Engineer: The target is a polyketide synthesis cyclase from Streptomyces: MADRILIVARMAPDNAEKVAALFAASDEQSLPADLGVTRRELFRYQDDLYFHLVEFAGDADRAMAAARIREDFRQLCADLDPLIRPYDPVTWRSPADATATPFYRWTPEEGALRP

The starting antibody Fv, with heavy (HC) and light (LC) chains each numbered sequentially, is: VH: EVQLVESGGGLVQPGGSLRLSCAASGFTFSKFLMNWVRQAPGKGLEWVGEIEGKALSYTTHYAESVKGRFTISRDDSKNSLYLQMNSLKTEDTAVYYCARLLRGYQRNPDSNENKNPWGQGTTVTVSS VL: DIVMTQTPLSLSVTPGQPASISCKSSQSLLGLFGLNYLNWVLQKPGQSPQRLIYEASNRASGVPDRFSGSGSGTDFTLKISRVEAEDVGVYYCMQNLYQVTFGQGTKLEIK

A model of the two together, with the target as the first chain:
Amino acid sequence: MADRILIVARMAPDNAEKVAALFAASDEQSLPADLGVTRRELFRYQDDLYFHLVEFAGDADRAMAAARIREDFRQLCADLDPLIRPYDPVTWRSPADATATPFYRWTPEEGALRP
Amino acid sequence: EVQLVESGGGLVQPGGSLRLSCAASGFTFSKFLMNWVRQAPGKGLEWVGEIEGKALSYTTHYAESVKGRFTISRDDSKNSLYLQMNSLKTEDTAVYYCARLLRGYQRNPDSNENKNPWGQGTTVTVSS
Amino acid sequence: DIVMTQTPLSLSVTPGQPASISCKSSQSLLGLFGLNYLNWVLQKPGQSPQRLIYEASNRASGVPDRFSGSGSGTDFTLKISRVEAEDVGVYYCMQNLYQVTFGQGTKLEIK
Repeated sequence: MADRILIVARMAPDNAEKVAALFAASDEQSLPADLGVTRRELFRYQDDLYFHLVEFAGDADRAMAAARIREDFRQLCADLDPLIRPYDPVTWRSPADATATPFYRWTPEEGALRP
Repeated sequence: EVQLVESGGGLVQPGGSLRLSCAASGFTFSKFLMNWVRQAPGKGLEWVGEIEGKALSYTTHYAESVKGRFTISRDDSKNSLYLQMNSLKTEDTAVYYCARLLRGYQRNPDSNENKNPWGQGTTVTVSS
Repeated sequence: DIVMTQTPLSLSVTPGQPASISCKSSQSLLGLFGLNYLNWVLQKPGQSPQRLIYEASNRASGVPDRFSGSGSGTDFTLKISRVEAEDVGVYYCMQNLYQVTFGQGTKLEIK
């Protein structure tokens, strides 16, 4: 069963090309395959809203736990951090605050789901 | 061993120019963002600017106090970092350090790619 | 720019006693992925700066375990459990999340 995470943050428009280049370089290496990443899409909206949809072949929580100890993942995070900042710095407490909460899903195969 | 060695400091008059060099060894220079940091006599450390590595297209950023007057460049084939200083002012008098100030995660402290070396510094004196 | 404010700016300590230095940032140094981009740097008399602590709490290679860092977000502390004569110098906090900025420095002296 595919699993997905939607990250919501802020990114200055001028950083979009740099962020894309960092993911492109990382995605050419073993990291996405080792984590079971099957899709990555980055979106920006208006002034500085940033959205990152990542989909996994397996359990996203397990994949992220495995990622946290990898040097290549941690280096990618450190490269991205100056370019992407918390959605609301006043309420920012942890990385979990950047993850959107799913509340509805539909596919022809699964029908309507309420998580 | 990871080393950074600055050179090119000296005495220069206000309005003059000077070019500093930093020779790097012991690591894959082209991968890393590099920094210039200065310290005026009796004062604290002040960041001057940075230049990104090859993966981020050598993008530069500068402290407001030097923007428009200083230019950072690098030559990865020579493992060298440069600071071109123009329109020098007496307040630019300082020891200038090159430094690798890693932003990234450092789980393997014995790896040369995980160290943050500073050079010994080169002195720039701007006076009439 | 992120402003880094250190307290105290000067500290005189009897050998063997503890010391503590505070650093406050004008913005959170906690990145989207949970890293705190706060470093502690020591400049001993007549020497180049050297890194003591990175990511708020990790000791750099060769740094004695009497040095410890703590904190997250905007409030950080460097502690020395037992000050020794070799610890004299100026301690700076430094953020490298964005454009690098330093605190004003804390001069540590032996009383």

Analyst: All structures and binding effects here are predicted, not measured, and may be mistaken.

Engineer: If HC A55I is the only difference from the starting sequence, does binding remain the same?

Analyst: No, it is predicted to increase. HC Ala55, in CDR-H2, has no steady contact, whereas isoleucine rests against the target's helical Ala21, Leu22 and Ala25. The longer nonpolar side chain probably reaches a hydrophobic patch that alanine cannot. LC Leu30 loses its backbone hydrogen bond to target Trp92, and LC Leu32 leaves target Ala98, but this mutant still becomes the parent sequence.

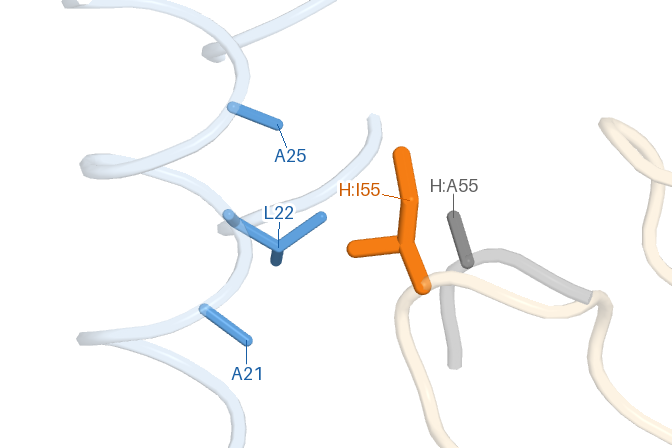
HC A55I beside target Ala21, Leu22 and Ala25, with the old side chain gray, the new one orange and target residues blue. Each close-up shows one of several predicted models, with close polar atoms joined by dashes; the text goes by what most predictions agree on, which may be fewer bonds.

Engineer: Is the HC I55Y mutant going to bind worse?

Analyst: Yes, far worse by prediction, so isoleucine stays. The mutant has no reliable pose to inspect. An aromatic ring may be too bulky where isoleucine meets the helix, but that is inference.

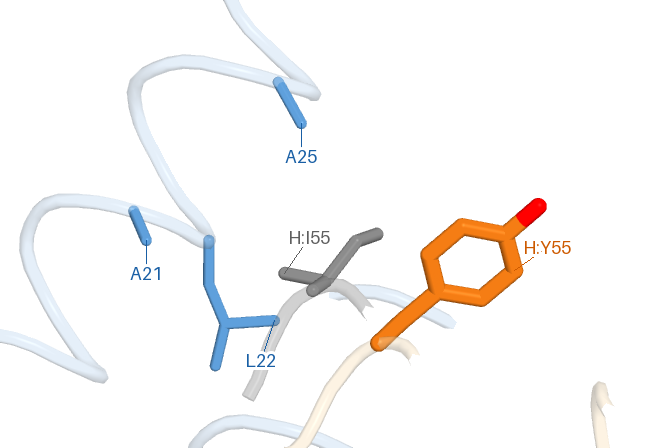
HC I55Y with target Ala21, Leu22 and Ala25.

Engineer: Rate HC G104V: helps, hurts, or neutral?

Analyst: It helps predicted binding and joins the parent sequence. Glycine at this CDR-H3 position makes no lasting contact, while valine nestles against target Arg74, Gln75 and Ala78, plausibly filling a gap along that helix. HC Arg107 also gains a backbone hydrogen bond to target Glu71, and LC Leu35 reaches target Ala78.

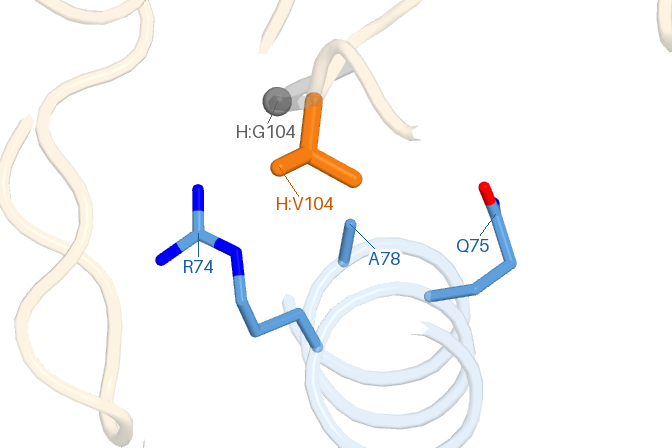
HC G104V with target Arg74, Gln75 and Ala78.

Engineer: Describe the binding consequence of LC Y37M.

Analyst: A steep predicted decline. LC Tyr37, in CDR-L1, lies against target Ala78 and Asp81 and hydrogen-bonds to the aspartate. Methionine only grazes them and has no hydroxyl to donate that bond. HC Gln106, LC Phe33 and LC Leu35 lose contacts too, suggesting that the tyrosine supports the surrounding interface. It stays.

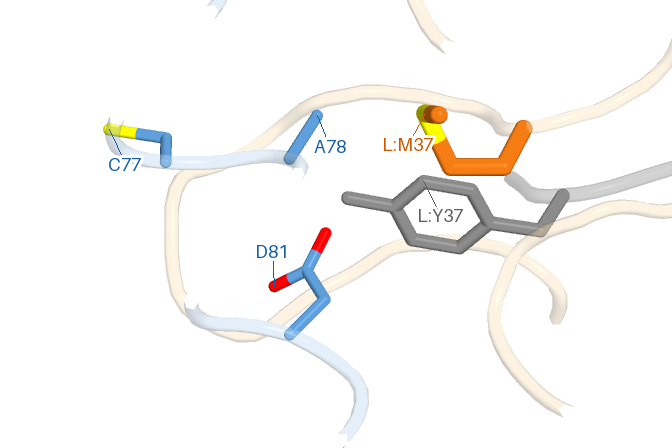
LC Y37M with target Cys77, Ala78 and Asp81.

Engineer: Give me a call on HC L33E, V104A, Q106P and R107K together: keep, cut, or indifferent?

Analyst: Indifferent; predicted binding is about flat, and the parent sequence stands. HC position 33, in CDR-H1, has no steady contact either way. HC Ala104 only skims the helix that valine rests on. HC Pro106 touches target Glu71 without glutamine's hydrogen bonds, and HC Lys107 keeps the backbone bond to Glu71 but not the packing. These thinner contacts don't explain the level result.

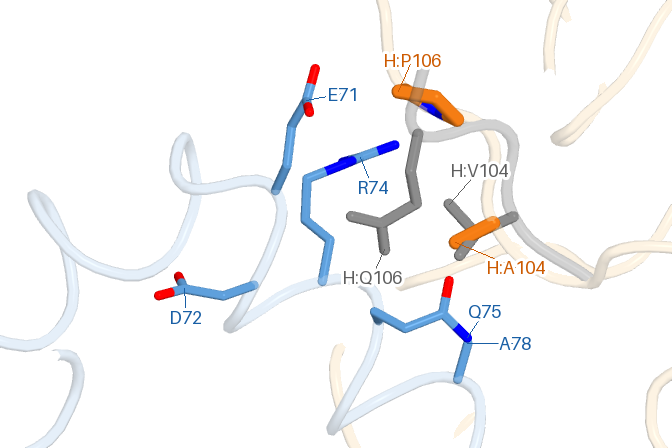
HC V104A and Q106P with target Glu71, Arg74, Gln75 and Ala78.

Engineer: If HC Q106V is the only difference from the parent sequence, does binding remain the same?

Analyst: Yes, it is expected to stay about the same. Glutamine hydrogen-bonds to target Gln75 and the backbone of Glu71, while valine retains only the packing against Glu71. Those bonds may be worth little more than the bonds to water they replace. Valine isn't carried forward.

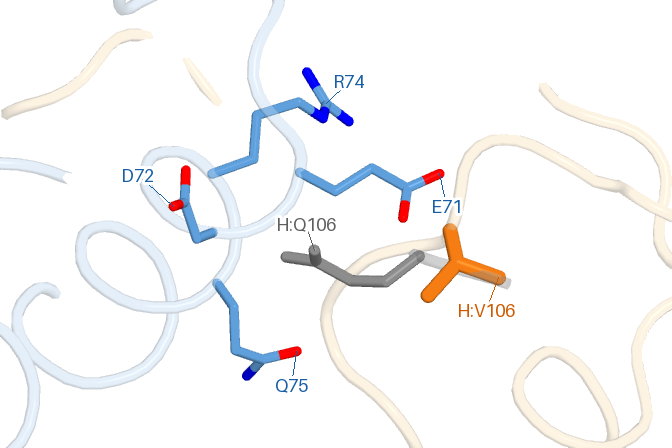
HC Q106V with target Glu71, Asp72, Arg74 and Gln75.

Engineer: Is the LC Y98T mutant going to bind worse?

Analyst: No, about equally in the prediction. LC Tyr98, in CDR-L3, leans on target Pro82, and the shorter threonine has no consistent contact. That ring packing seems dispensable in this background, and the parent sequence is unchanged.

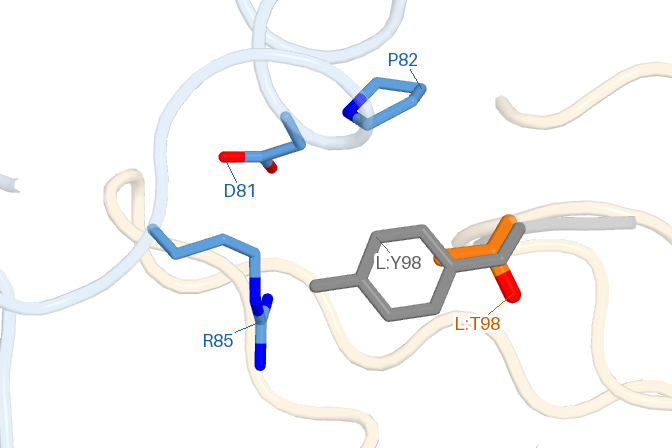
LC Y98T with target Asp81, Pro82 and Arg85.

Engineer: Rate HC L56Q and Q106R with LC F33M and Y37H: helps, hurts, or neutral?

Analyst: The set hurts predicted binding and is dropped. HC Leu56, in CDR-H2, sits against target Lys18 and Leu22, whereas glutamine merely brushes Leu22 and Asp79. LC Phe33, in CDR-L1, covers target Cys77, Leu80 and Asp81; methionine shifts to Phe73 and Cys77 and loses the backbone bond to Asp81. LC His37 still bonds to Asp81 but leaves target Ala78. HC Arg106 trades glutamine's hydrogen bonds for a salt bridge to target Glu71. Lost nonpolar packing, also seen at HC Ile55 and LC Leu32, may outweigh that bridge, though no single substitution can be blamed.

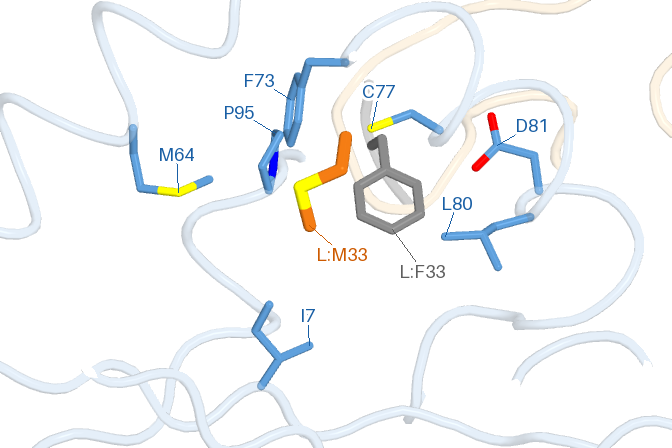
LC F33M with target residues including Phe73, Cys77, Leu80 and Asp81.

Engineer: Briefly, what is the binding consequence of HC I55L, V104N and R107K with LC Y37K?

Analyst: A large computed decline, so none is retained. The substitutions alter residues touching both the target's Ala21 helix and its Ala78 helix, and remove the tyrosine that bonds to target Asp81. Without a trustworthy pose, the cause remains open.

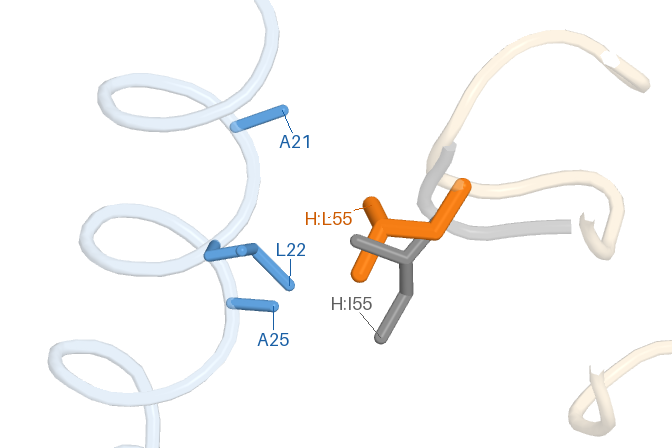
HC I55L with target Ala21, Leu22 and Ala25.

Engineer: Your call on LC F33K: keep, cut, or indifferent?

Analyst: Cut; modelled binding worsens. Phenylalanine's contacts with target Cys77, Leu80 and Asp81 give way to a different pose, in which lysine forms salt bridges with target Asp3 and Asp59 and a backbone bond with Asp61. A charge probably suits the original, largely nonpolar spot poorly, and salt bridges elsewhere don't appear to compensate.

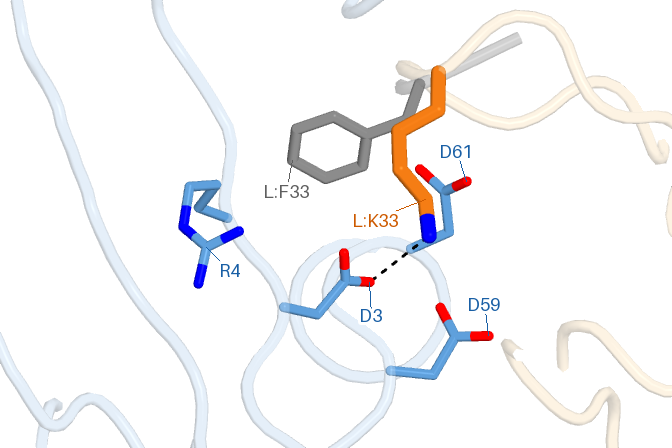
LC F33K with target Asp3, Arg4, Asp59 and Asp61, the parent binder overlaid on the mutant's pose.

Engineer: If HC Y105Q, Q106G and R107N plus LC L30M are the only differences, does binding remain the same?

Analyst: No, it is predicted to increase, and all four enter the parent sequence. HC Tyr105 has no stable contact, but glutamine there makes a backbone hydrogen bond to target Arg74. HC Gly106 gives up glutamine's bonds and hardly meets target Glu71, while HC Asn107 preserves arginine's backbone bond and packing there. In CDR-L1, LC Met30 exchanges leucine's packing on target Trp92 for a backbone bond. HC Ile55 loses touch with target Leu22. The loops may seat their backbones better, but the credit belongs to the group.

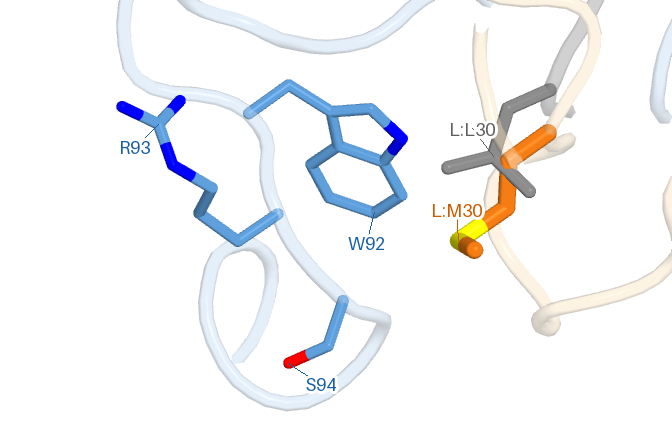
LC L30M with target Trp92, Arg93 and Ser94.

Engineer: Is the HC R103Y mutant going to bind worse?

Analyst: Yes, the prediction is much worse, so arginine stays. HC Arg103, in CDR-H3, lies across target Ala78 and Pro82, and tyrosine finds no lasting contact. HC Ile55 regains target Ala21 and Leu22, but HC Val104 loses target Gln75 and Ala78, and HC Thr59 loses target Lys18. A rigid ring may be unable to follow arginine's flexible path.

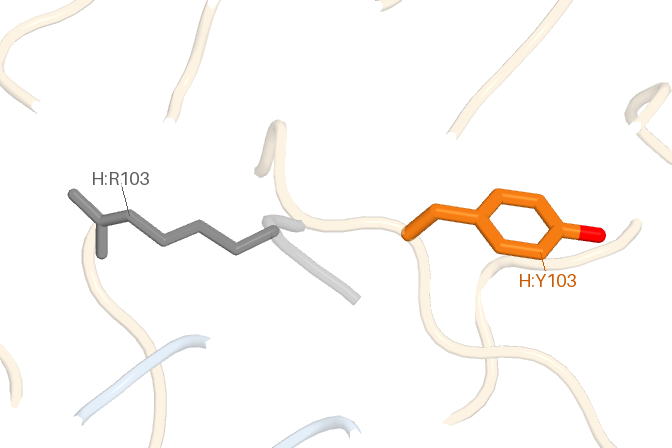
HC R103Y, with the parent binder overlaid on the mutant's pose and no target residue near enough to draw.

Engineer: Rate LC Y37E: helps, hurts, or neutral?

Analyst: It hurts predicted binding badly and is discarded. Tyrosine's packing and hydrogen bond are replaced by a negative charge near target Asp81, and LC Leu32 loses its backbone bond to that residue. Repulsion is likely, but neutral methionine also fares very poorly, so losing the ring and hydroxyl probably matters too.

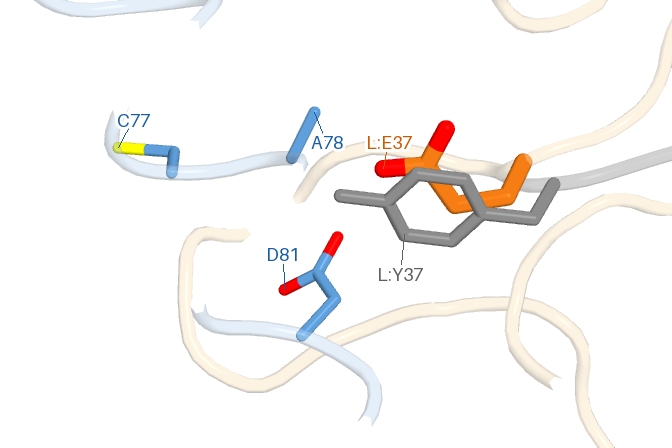
LC Y37E with target Cys77, Ala78 and Asp81.

Engineer: Describe the binding consequence of HC R103D in a phrase.

Analyst: A sharp predicted decline, so the parent sequence holds. Aspartate keeps none of arginine's packing on target Ala78 and Pro82. HC Gln105 and Asn107 lose their backbone bonds, and HC Thr59 leaves target Lys18. Together with the tyrosine result, this suggests that arginine's reach, and perhaps its charge, helps position CDR-H3.

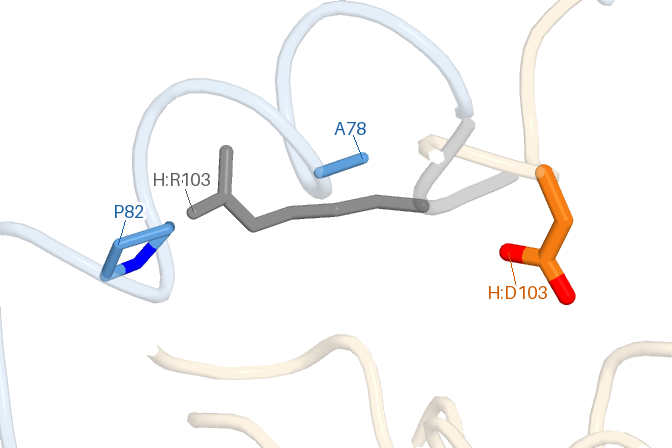
HC R103D with target Ala78 and Pro82.

Engineer: Give me a call on HC G106I with LC G31K, F33M and E55I: keep, cut, or indifferent?

Analyst: Cut; computed binding worsens greatly. In the parent sequence, both glycines lie at the edge of contact, LC Phe33 covers target Cys77 and Leu80, and LC Glu55, in CDR-L2, forms a salt bridge with target Arg74. Crowding or the loss of those contacts could be responsible, but there is no dependable pose to tell.

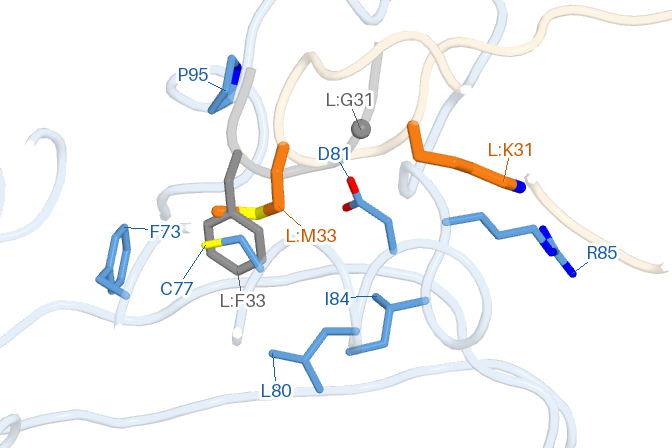
LC F33M and G31K with target residues including Cys77, Leu80, Asp81 and Ile84.

Engineer: Which sequence comes out best overall?

Analyst: The one carrying HC A55I, G104V, Y105Q, Q106G and R107N with LC L30M. It has a confidently modelled interface and is predicted to bind far better than the start: VH: EVQLVESGGGLVQPGGSLRLSCAASGFTFSKFLMNWVRQAPGKGLEWVGEIEGKILSYTTHYAESVKGRFTISRDDSKNSLYLQMNSLKTEDTAVYYCARLLRVQGNNPDSNENKNPWGQGTTVTVSS VL: DIVMTQTPLSLSVTPGQPASISCKSSQSLMGLFGLNYLNWVLQKPGQSPQRLIYEASNRASGVPDRFSGSGSGTDFTLKISRVEAEDVGVYYCMQNLYQVTFGQGTKLEIK

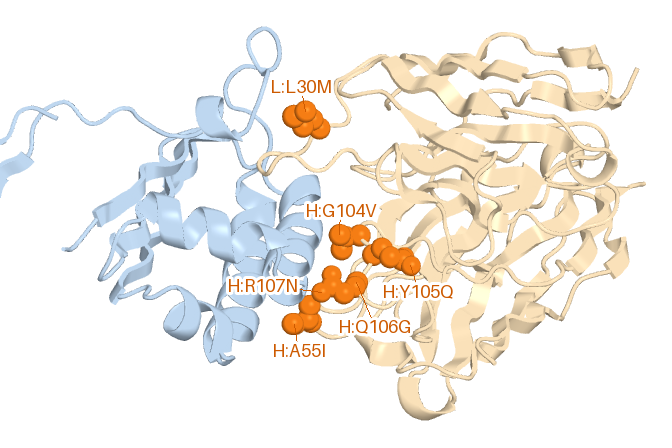
The final complex, with the target pale blue, the binder pale orange and side chains that differ from the start as orange spheres.

Engineer: What does this target want from a binder?

Analyst: The predictions favor close packing along the target helix from Glu71 to Pro82, with hydrogen bonds to Asp81. That means tyrosine at LC 37, phenylalanine at LC 33, arginine at HC 103 and a compact nonpolar side chain such as valine at HC 104. Backbone bonds from HC 105 and 107 accompany the best design, as do LC Leu32 against target Ile84 and Trp92 and LC Glu55 paired with target Arg74, though none is tested alone. Near target Leu22, the best design keeps HC Leu56, and isoleucine is preferred at HC 55, although its contacts don't persist in the final model.

HC 106 and LC 98 each tolerate a smaller side chain. The predictions disfavor tyrosine at HC 55, tyrosine or aspartate at HC 103, lysine at LC 33, and methionine or an acid at LC 37, opposite target Asp81.